Student: The target is a cupin domain-containing protein from Acetobacteraceae: MAKAPPYLVKLVEPVMIGADVSVRRFILAPGDAIPWHRHSTIDDLCVLLSGALCVQTRGPEGEHLLRPGDTHHTTAGTPHRLSNISGEDCSFLLIQGVGTRDFVKLEVTA

The starting design is an antibody Fv: VH: QVQLQESGPGLVKPSQTLSLTCSFSGFPLNDEFTSLGWIRQPSGKGLEWLAYIDVYDNKYYNPSLKSRLTISKDTSKNQVSLKITSVTAADTAVYFCARSQNGVLDYWGQGTLVTVSS VL: DIQMTQSTSSLSASVGDRVTITCRASQRINGGLAWYQQKPGKAVKLLIYYASRLQSGVPSRFSGSGSGTDYTLTISSLQQEDFATYFCQQYDWYPSTFGQGTKLEIK

Computed backbone of the complex, before any changes:
């Protein structure tokens, strides 16, 4: 077994890590998948750039086939799995929220 | 900002257990591509990977040392710990905590020296 | 285990020089190779990942290249702050392994 952890996929690369949003680029080689998981408090938005990707969900159960330019929104708490269903590398952006937006109260002065 | 800080005993006697703690901040340990690990560097020698632990509590050990290593985490305290049993002089090294992103060590602590001596 | 070999343990150079440091894997890897910079008393820094991708915040004078078994780190115009020890890491094959390091010294 040559590719046992800690290496899971061909590439994970930060594009932008902001206060309110995280954007990462992923590359999945043929046969690669991001295994079943969920996020307790953040949503995912997947934007496929090249290749073909399948996003599977539970609760509700679904299977979503993406082509370049397609997007898929997975809400917080939803189990999901992403797999490369093409014979070539598949590339996508994963856009994630990072939490509740800050609210800073200002004191009013006359 | 990502910060990692190692804590260790400085001096350990042969045959005892070496215990190390890494305190981390500035990132959540909440996705499968992020893990924390331990690397060591004996004086004048190269680096040797020891262990990683991920969000699912999967543990990955260097096979040459696996029987002597235990990695664990306490996410409520933002800490990862490593124990090395039955230490000898060969375990004298600087020990680093590092964050792995898909196998790449993008942030390291400054290291802590552990000396095994009578 | 994959052995990573940096054939040069020490290299002398001057500010402004172009410097190339090499790393060879004992068997083929699939580009899961990183380069690190180590200075005494400072945290190790990631420079290059996936053989050729520049880490955020690393000066563009650093570059990486290679494939298969042979990989290089290049510093295009050496600066005073670049005198350090540099080492490679493969992370394609379990267990992950490191080169022995190349110390870059002032001439």
């Amino acid at each position: 077994m040559a590719k046992a952890p800690p290496y899971l996929v061909k590439l994970v690369e930060p594009v932008m890590i902001g206060a309110d949003v995280s954007v990462r680029r992923f590359i999945l080689a043929p046969g690669d998948a991001i295994p079943w998981h969920r996020h307790s408090t953040i949503d995912d938005l997947c934007v496929l750039l090249s290749g073909a990707l399948c996003v599977q969900t539970r609760g509700p159960e679904g299977e979503h086939l993406l082509r370049p330019g397609d997007t898929h929104h997975t809400t917080a708490g939803t189990p999901h799995r992403l797999s490369n269903i093409s014979g070539e590398d598949c590339s996508f952006l994963l856009i994630q929220g990072v939490g509740t937006r800050d609210f800073v109260k200002l004191e009013v002065t006359a | 900002q990502v910060q990692l800080q190692e804590s260790g005993p400085g001096l350990v006697k042969p045959s005892q257990t070496l215990s190390l703690t890494c305190s981390f901040s500035g990132f959540p340990l909440n996705d499968e591509f992020t893990s924390l690990g331990w690397i060591r560097q004996p004086s004048g020698k190269g680096l040797e990977w020891l262990a990683y632990i991920d969000v699912y509590d999967n543990k990955y050990y260097n096979p040459s040392l696996k029987s002597r290593l235990t990695i664990s985490k306490d996410t409520s305290k933002n800490q990862v710990s490593l124990k090395i049993t039955s230490v000898t002089a060969a375990d004298t090294a600087v020990y680093f905590c590092a964050r792995s992103q898909n196998g790449v060590l993008d942030y390291w602590g400054q290291g802590t020296l552990v000396t095994v001596s009578s | 285990d994959i052995q990573m070999t940096q054939s040069t343990s020490s290299l002398s150079a001057s500010v402004g020089d172009r410097v190339t440091i090499t790393c060879r894997a004992s068997q083929r890897i699939n580009g899961g190779l990183a380069w690190y910079q180590q200075k005494p008393g400072k945290a190790v820094k990631l420079l290059i990942y996936y053989a050729s991708r520049l880490q955020s915040g690393v000066p563009s004078r650093f570059s990486g290249s290679g494939s298969g078994t042979d990989y290089t780190l290049t510093i295009s115009s050496l600066q005073q702050e670049d005198f350090a020890t540099y080492f490679c890491q493969q992370y394609d094959w379990y267990p992950s392994t490191f080169g022995q390091g190349t110390k870059l010294e002032i001439k």

How does it sit on the target?

Tutor: Mostly along the N-terminal stretch. Numbering each chain sequentially, VH F33 rests against target V9, V12 and F26, and VH N102 hydrogen-bonds to the target's V9 backbone. VL Y49 and Y50 cover target L11. Salt bridges join VH D31 to target R24 and VL R53 to target E13. These structures, and each mutation's effect on binding, are computed rather than measured.

Student: The first trial is VH F33Y, adding a hydroxyl to that CDR-H1 ring. What happens?

Tutor: Predicted binding is sharply reduced, and no reliable pose emerges. In this setting, the hydroxyl may be hard to accommodate among the target's nonpolar side chains.

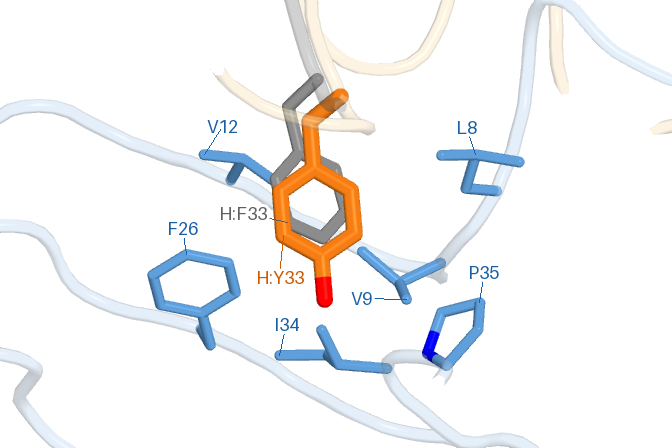
VH F33Y overlaid on the earlier pose, with the old side chain gray, the new one orange, and target residues including V9, V12 and F26 blue. These views use one predicted model apiece and draw its polar contacts as dashes; the text goes by what most predictions agree on, which may be fewer bonds.

Student: What about VH Y52W, in CDR-H2, where the tyrosine has no steady target contact?

Tutor: Predicted binding is essentially unchanged, so the tyrosine stays. Tryptophan only grazes target P5, probably burying too little surface to matter.

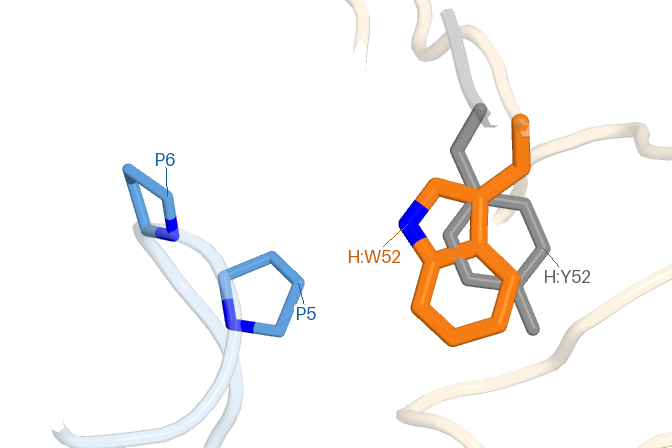
VH Y52W near target P5 and P6.

Student: VL Y50E replaces a CDR-L2 ring lying against target K10 and L11. How does it fare?

Tutor: It scores below the start, with no dependable pose. Glutamate could in principle pair with the lysine, but that apparently does not replace the ring's broad packing surface.

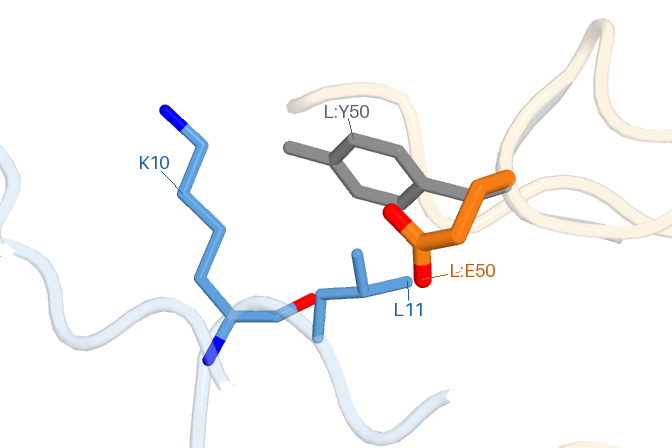
VL Y50E overlaid on the earlier pose beside target K10 and L11.

Student: Next is VH N58D + VL W93M. The CDR-H2 asparagine has no consistent contact, and the CDR-L3 tryptophan touches target A2.

Tutor: The pair is predicted to boost binding and becomes the best design so far. VH D58 brushes target K105, VL M93 rests on target M1, and VL Y94 gains contact with target P5. Charge attraction or a better-seated CDR-L3 could explain it, but neither mutation is tested alone.

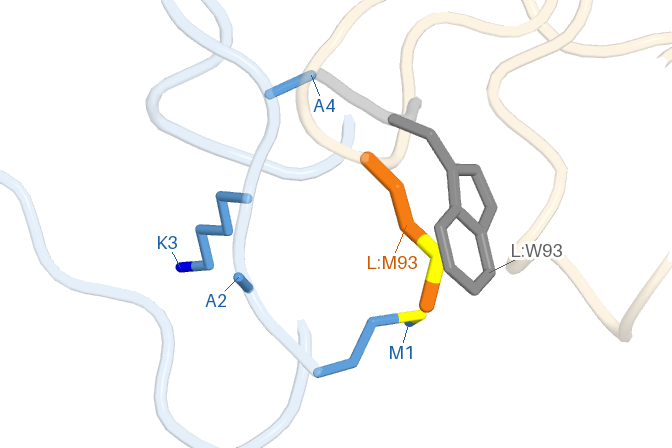
VL W93M near target M1, A2, K3 and A4.

Student: On that background, what does VH G103L + VL Y94A do? The CDR-H3 glycine grazes target P6, and the tyrosine lies against target A4 and P5.

Tutor: It is predicted to destabilize the complex severely, leaving no trustworthy pose. Leucine may crowd a tight spot or alter the loop, while alanine removes a ring suited to packing on proline. Either could be responsible.

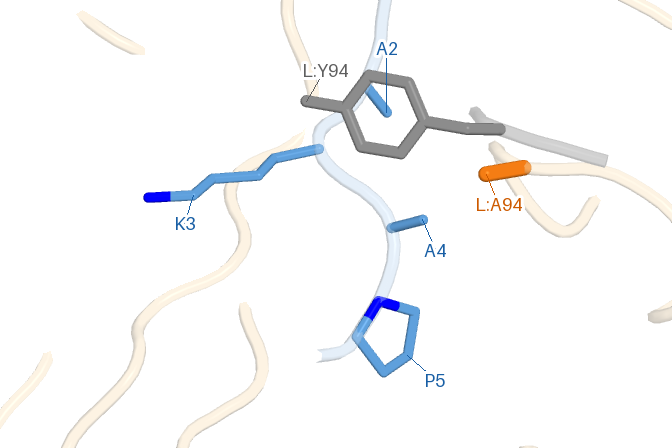
VL Y94A near target A4 and P5.

Student: And VH F33Q + VH G103V? The glycine is beside target P6, and the phenylalanine now contacts target L8, V9, V12, F26 and I34.

Tutor: This scores far below the best design so far and cannot be placed reliably. Polar glutamine probably suits that hydrophobic patch poorly, and branched valine may not fit where glycine does.

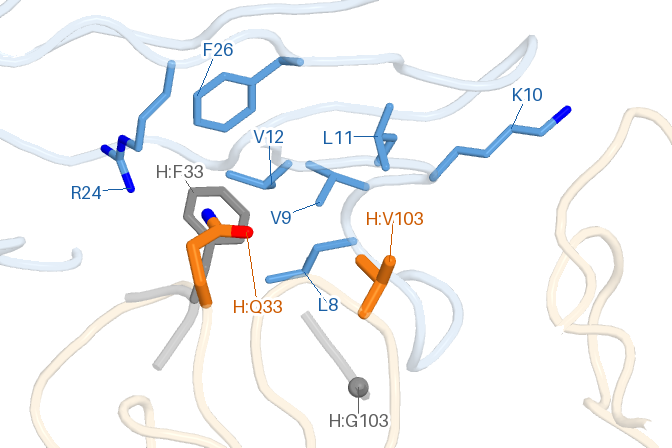
VH F33Q + VH G103V with target residues including V9, V12 and F26.

Student: VH N102Y changes the CDR-H3 asparagine that touches target Y7 and V12 and hydrogen-bonds to the backbone of target L8 and V9. What follows?

Tutor: It is expected to reduce affinity greatly. There is no convincing pose, but a bulky tyrosine is unlikely to reproduce a short amide's bonds to the backbone.

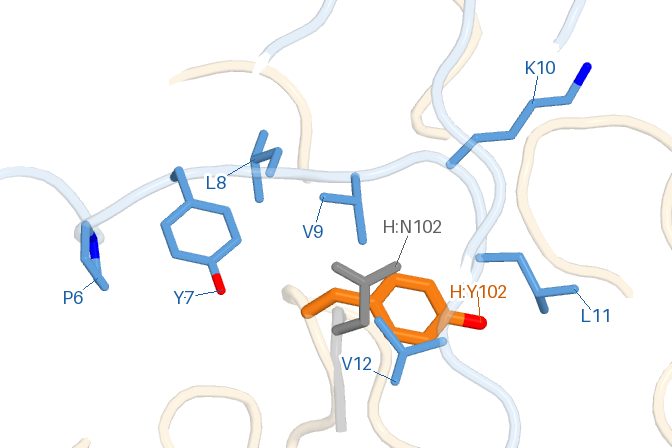
VH N102Y along target P6 through V12.

Student: VH F33L + VH G103S revisits the ring on the hydrophobic patch and the glycine by target P6. What is the result?

Tutor: Predicted binding is reduced, though less than with glutamine and valine, and the pose is again uncertain. Leucine keeps the nonpolar character and serine is small, which may soften the loss, but their effects cannot be separated.

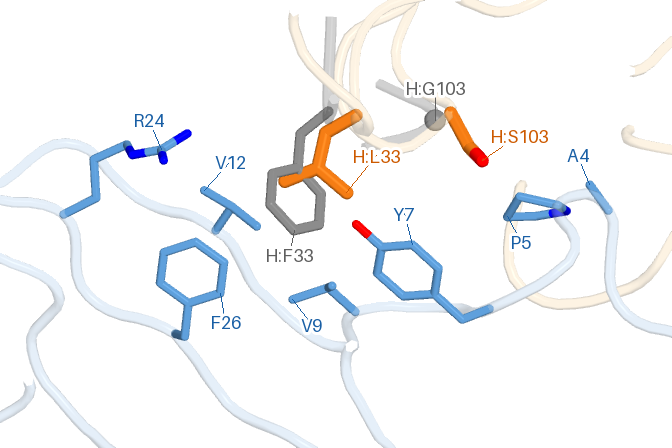
VH F33L + VH G103S with target residues including Y7, V9, V12 and F26.

Student: What about VH Q101F + VL G32L, in CDR-H3 and CDR-L1? Neither original residue steadily contacts the target.

Tutor: Predicted binding is improved, making this the best design so far. VH F101 meets target V12 and R24, and VL L32 lies against target K10. The pose shifts: VL Y50 reaches target I27, while VH F33, VH Y52 and VL R53 lose their packing against target I34, P6 and L11, respectively. The new nonpolar contacts plausibly outweigh those losses, though the credit belongs to the pair.

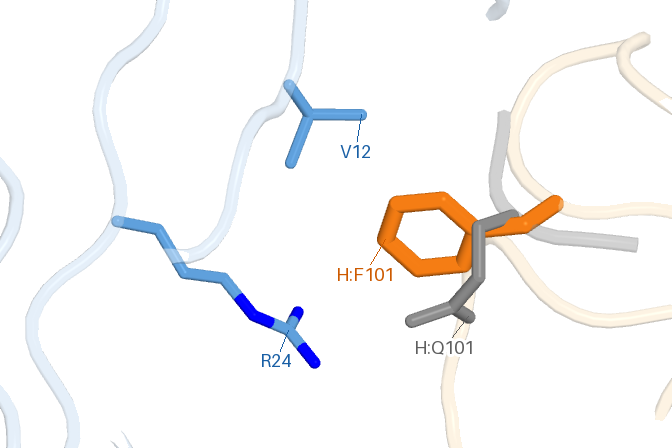
VH Q101F beside target V12 and R24.

Student: From there comes VH D31W + VH F101Y. The CDR-H1 aspartate forms salt bridges with target R24 and R101, and the phenylalanine touches target V12 and R24.

Tutor: That is predicted to diminish binding. VH W31 only skims target R101 and F103, while VH Y101 keeps target V12 and hydrogen-bonds to target R24. The pose moves, giving VH N30 and E32 new contacts but costing others, including the bond from VH Y56 to the target's F103 backbone. Losing the aspartate's salt bridges is a likely cause, though it is not isolated.

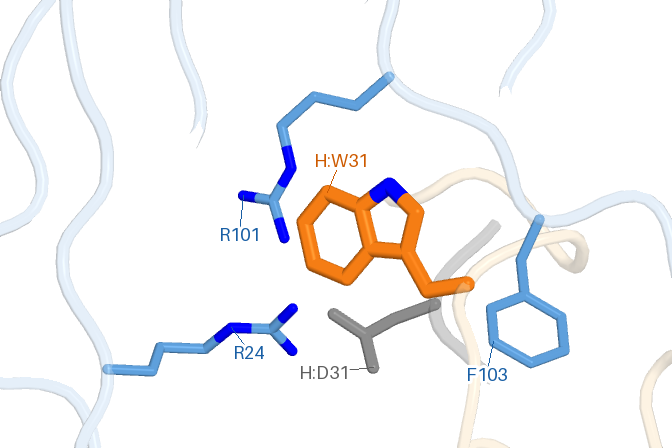
VH D31W near target R24, R101 and F103.

Student: How does VL Y50Q do, with the tyrosine now spanning target K10, L11 and I27?

Tutor: It scores far below the best design so far. Glutamine makes only glancing contact with target K10 and L11, and neighbouring VL Y49 loses its packing on target L11 and its hydrogen bond to target E13. A new salt bridge from VH E32 to target R24 does not compensate. As with glutamate, the missing ring seems to be the problem.

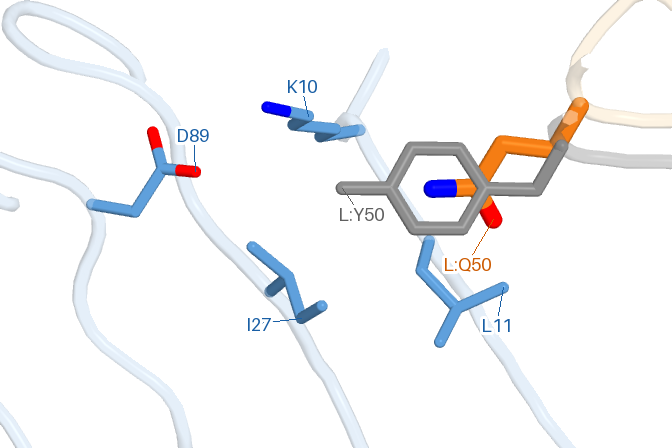
VL Y50Q with target K10, L11, I27 and D89.

Student: Next is VH Y56S + VL N30W. The CDR-H2 tyrosine rests on target F103 and K105 and bonds to the former's backbone. The CDR-L1 asparagine brushes target M1 and K10.

Tutor: The pair is expected to reduce affinity. Serine scarcely reaches target K105, and tryptophan merely grazes target K10. Although VH N30 gains a hydrogen bond to the target's R101 backbone, the tyrosine's lost contacts probably matter more.

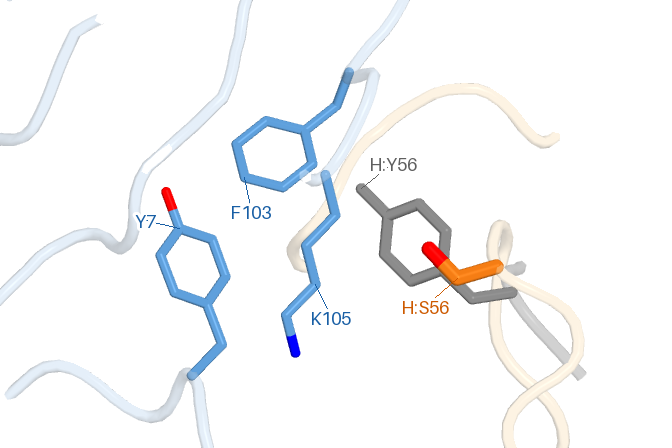
VH Y56S near target Y7, F103 and K105.

Student: VH F33D + VL Y50K puts charges in place of two rings, one on target Y7, V9, V12 and F26, the other on target K10, L11 and I27. What happens?

Tutor: Predicted binding is drastically reduced, with no credible pose. Burying aspartate among nonpolar residues is likely costly, and the lysine may be repelled by target K10.

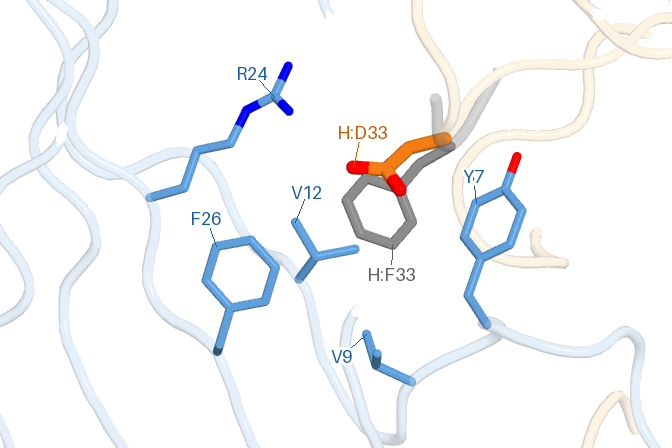
VH F33D overlaid on the earlier pose near target Y7, V9, V12 and F26.

Student: What does VH F33Y do on the current background, where the ring touches target Y7, V9, V12 and F26?

Tutor: It is predicted to stabilize the complex and is carried forward. Tyrosine touches the same residues, so the contacts do not explain the gain. This mutation scores far below its parent in the first trial; perhaps the intervening mutations and shifted pose make room for the hydroxyl.

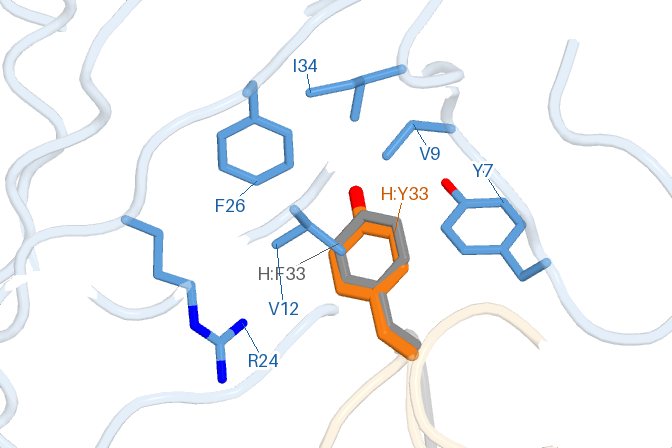
VH F33Y among target Y7, V9, V12 and F26.

Student: And VH D31I + VH N102D? The aspartate pairs with target R24 and R101, while the asparagine bonds to the target's V9 backbone and touches its V12.

Tutor: Together they are predicted to diminish binding greatly, and no pose is dependable. Isoleucine cannot form salt bridges, and aspartate lacks the amide's hydrogen-bond donor, so both may contribute.

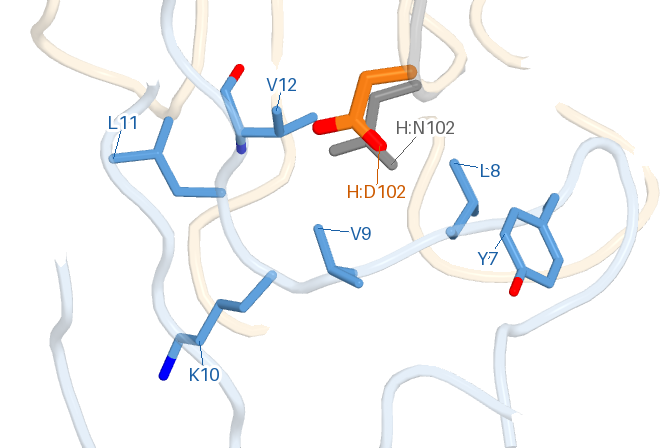
VH N102D overlaid on the earlier pose along target Y7 through V12.

Student: Which design ranks highest overall?

Tutor: The one carrying VH F33Y + VH N58D + VH Q101F + VL G32L + VL W93M. It scores far above the start, with moderate confidence in its predicted interface.

Its sequence is: VH: QVQLQESGPGLVKPSQTLSLTCSFSGFPLNDEYTSLGWIRQPSGKGLEWLAYIDVYDDKYYNPSLKSRLTISKDTSKNQVSLKITSVTAADTAVYFCARSFNGVLDYWGQGTLVTVSS VL: DIQMTQSTSSLSASVGDRVTITCRASQRINGLLAWYQQKPGKAVKLLIYYASRLQSGVPSRFSGSGSGTDYTLTISSLQQEDFATYFCQQYDMYPSTFGQGTKLEIK

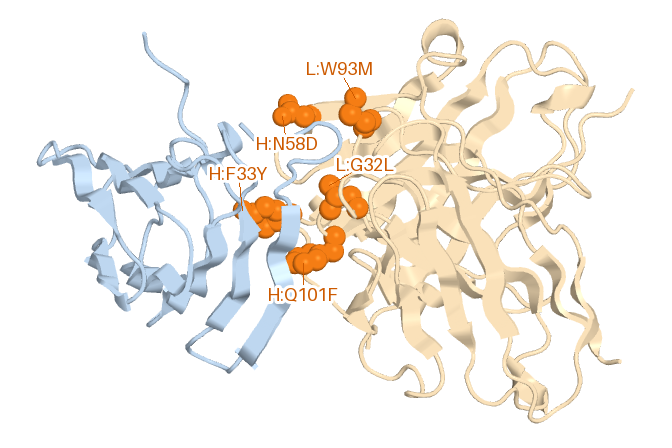
The final complex, with the target pale blue, the binder pale orange, and side chains that differ from the start as orange spheres.

Student: What does this target want from a binder?

Tutor: The predictions favor an aromatic ring at VH 33 over target V9, V12 and F26, tyrosine at VL 50 over target K10 and L11, and asparagine at VH 102 against the target's V9 backbone. Whether VH 33 prefers tyrosine or phenylalanine depends on the surrounding design.

Less certainly, because the evidence comes from paired mutations, they favor nonpolar bulk at VH 101 and VL 32, methionine at VL 93, tyrosines at VH 56 and VL 94, and aspartates at VH 31 and VH 58 facing the target's basic side chains. They argue against swapping the central rings for non-aromatic polar or charged residues, replacing VH N102, and possibly enlarging VH G103.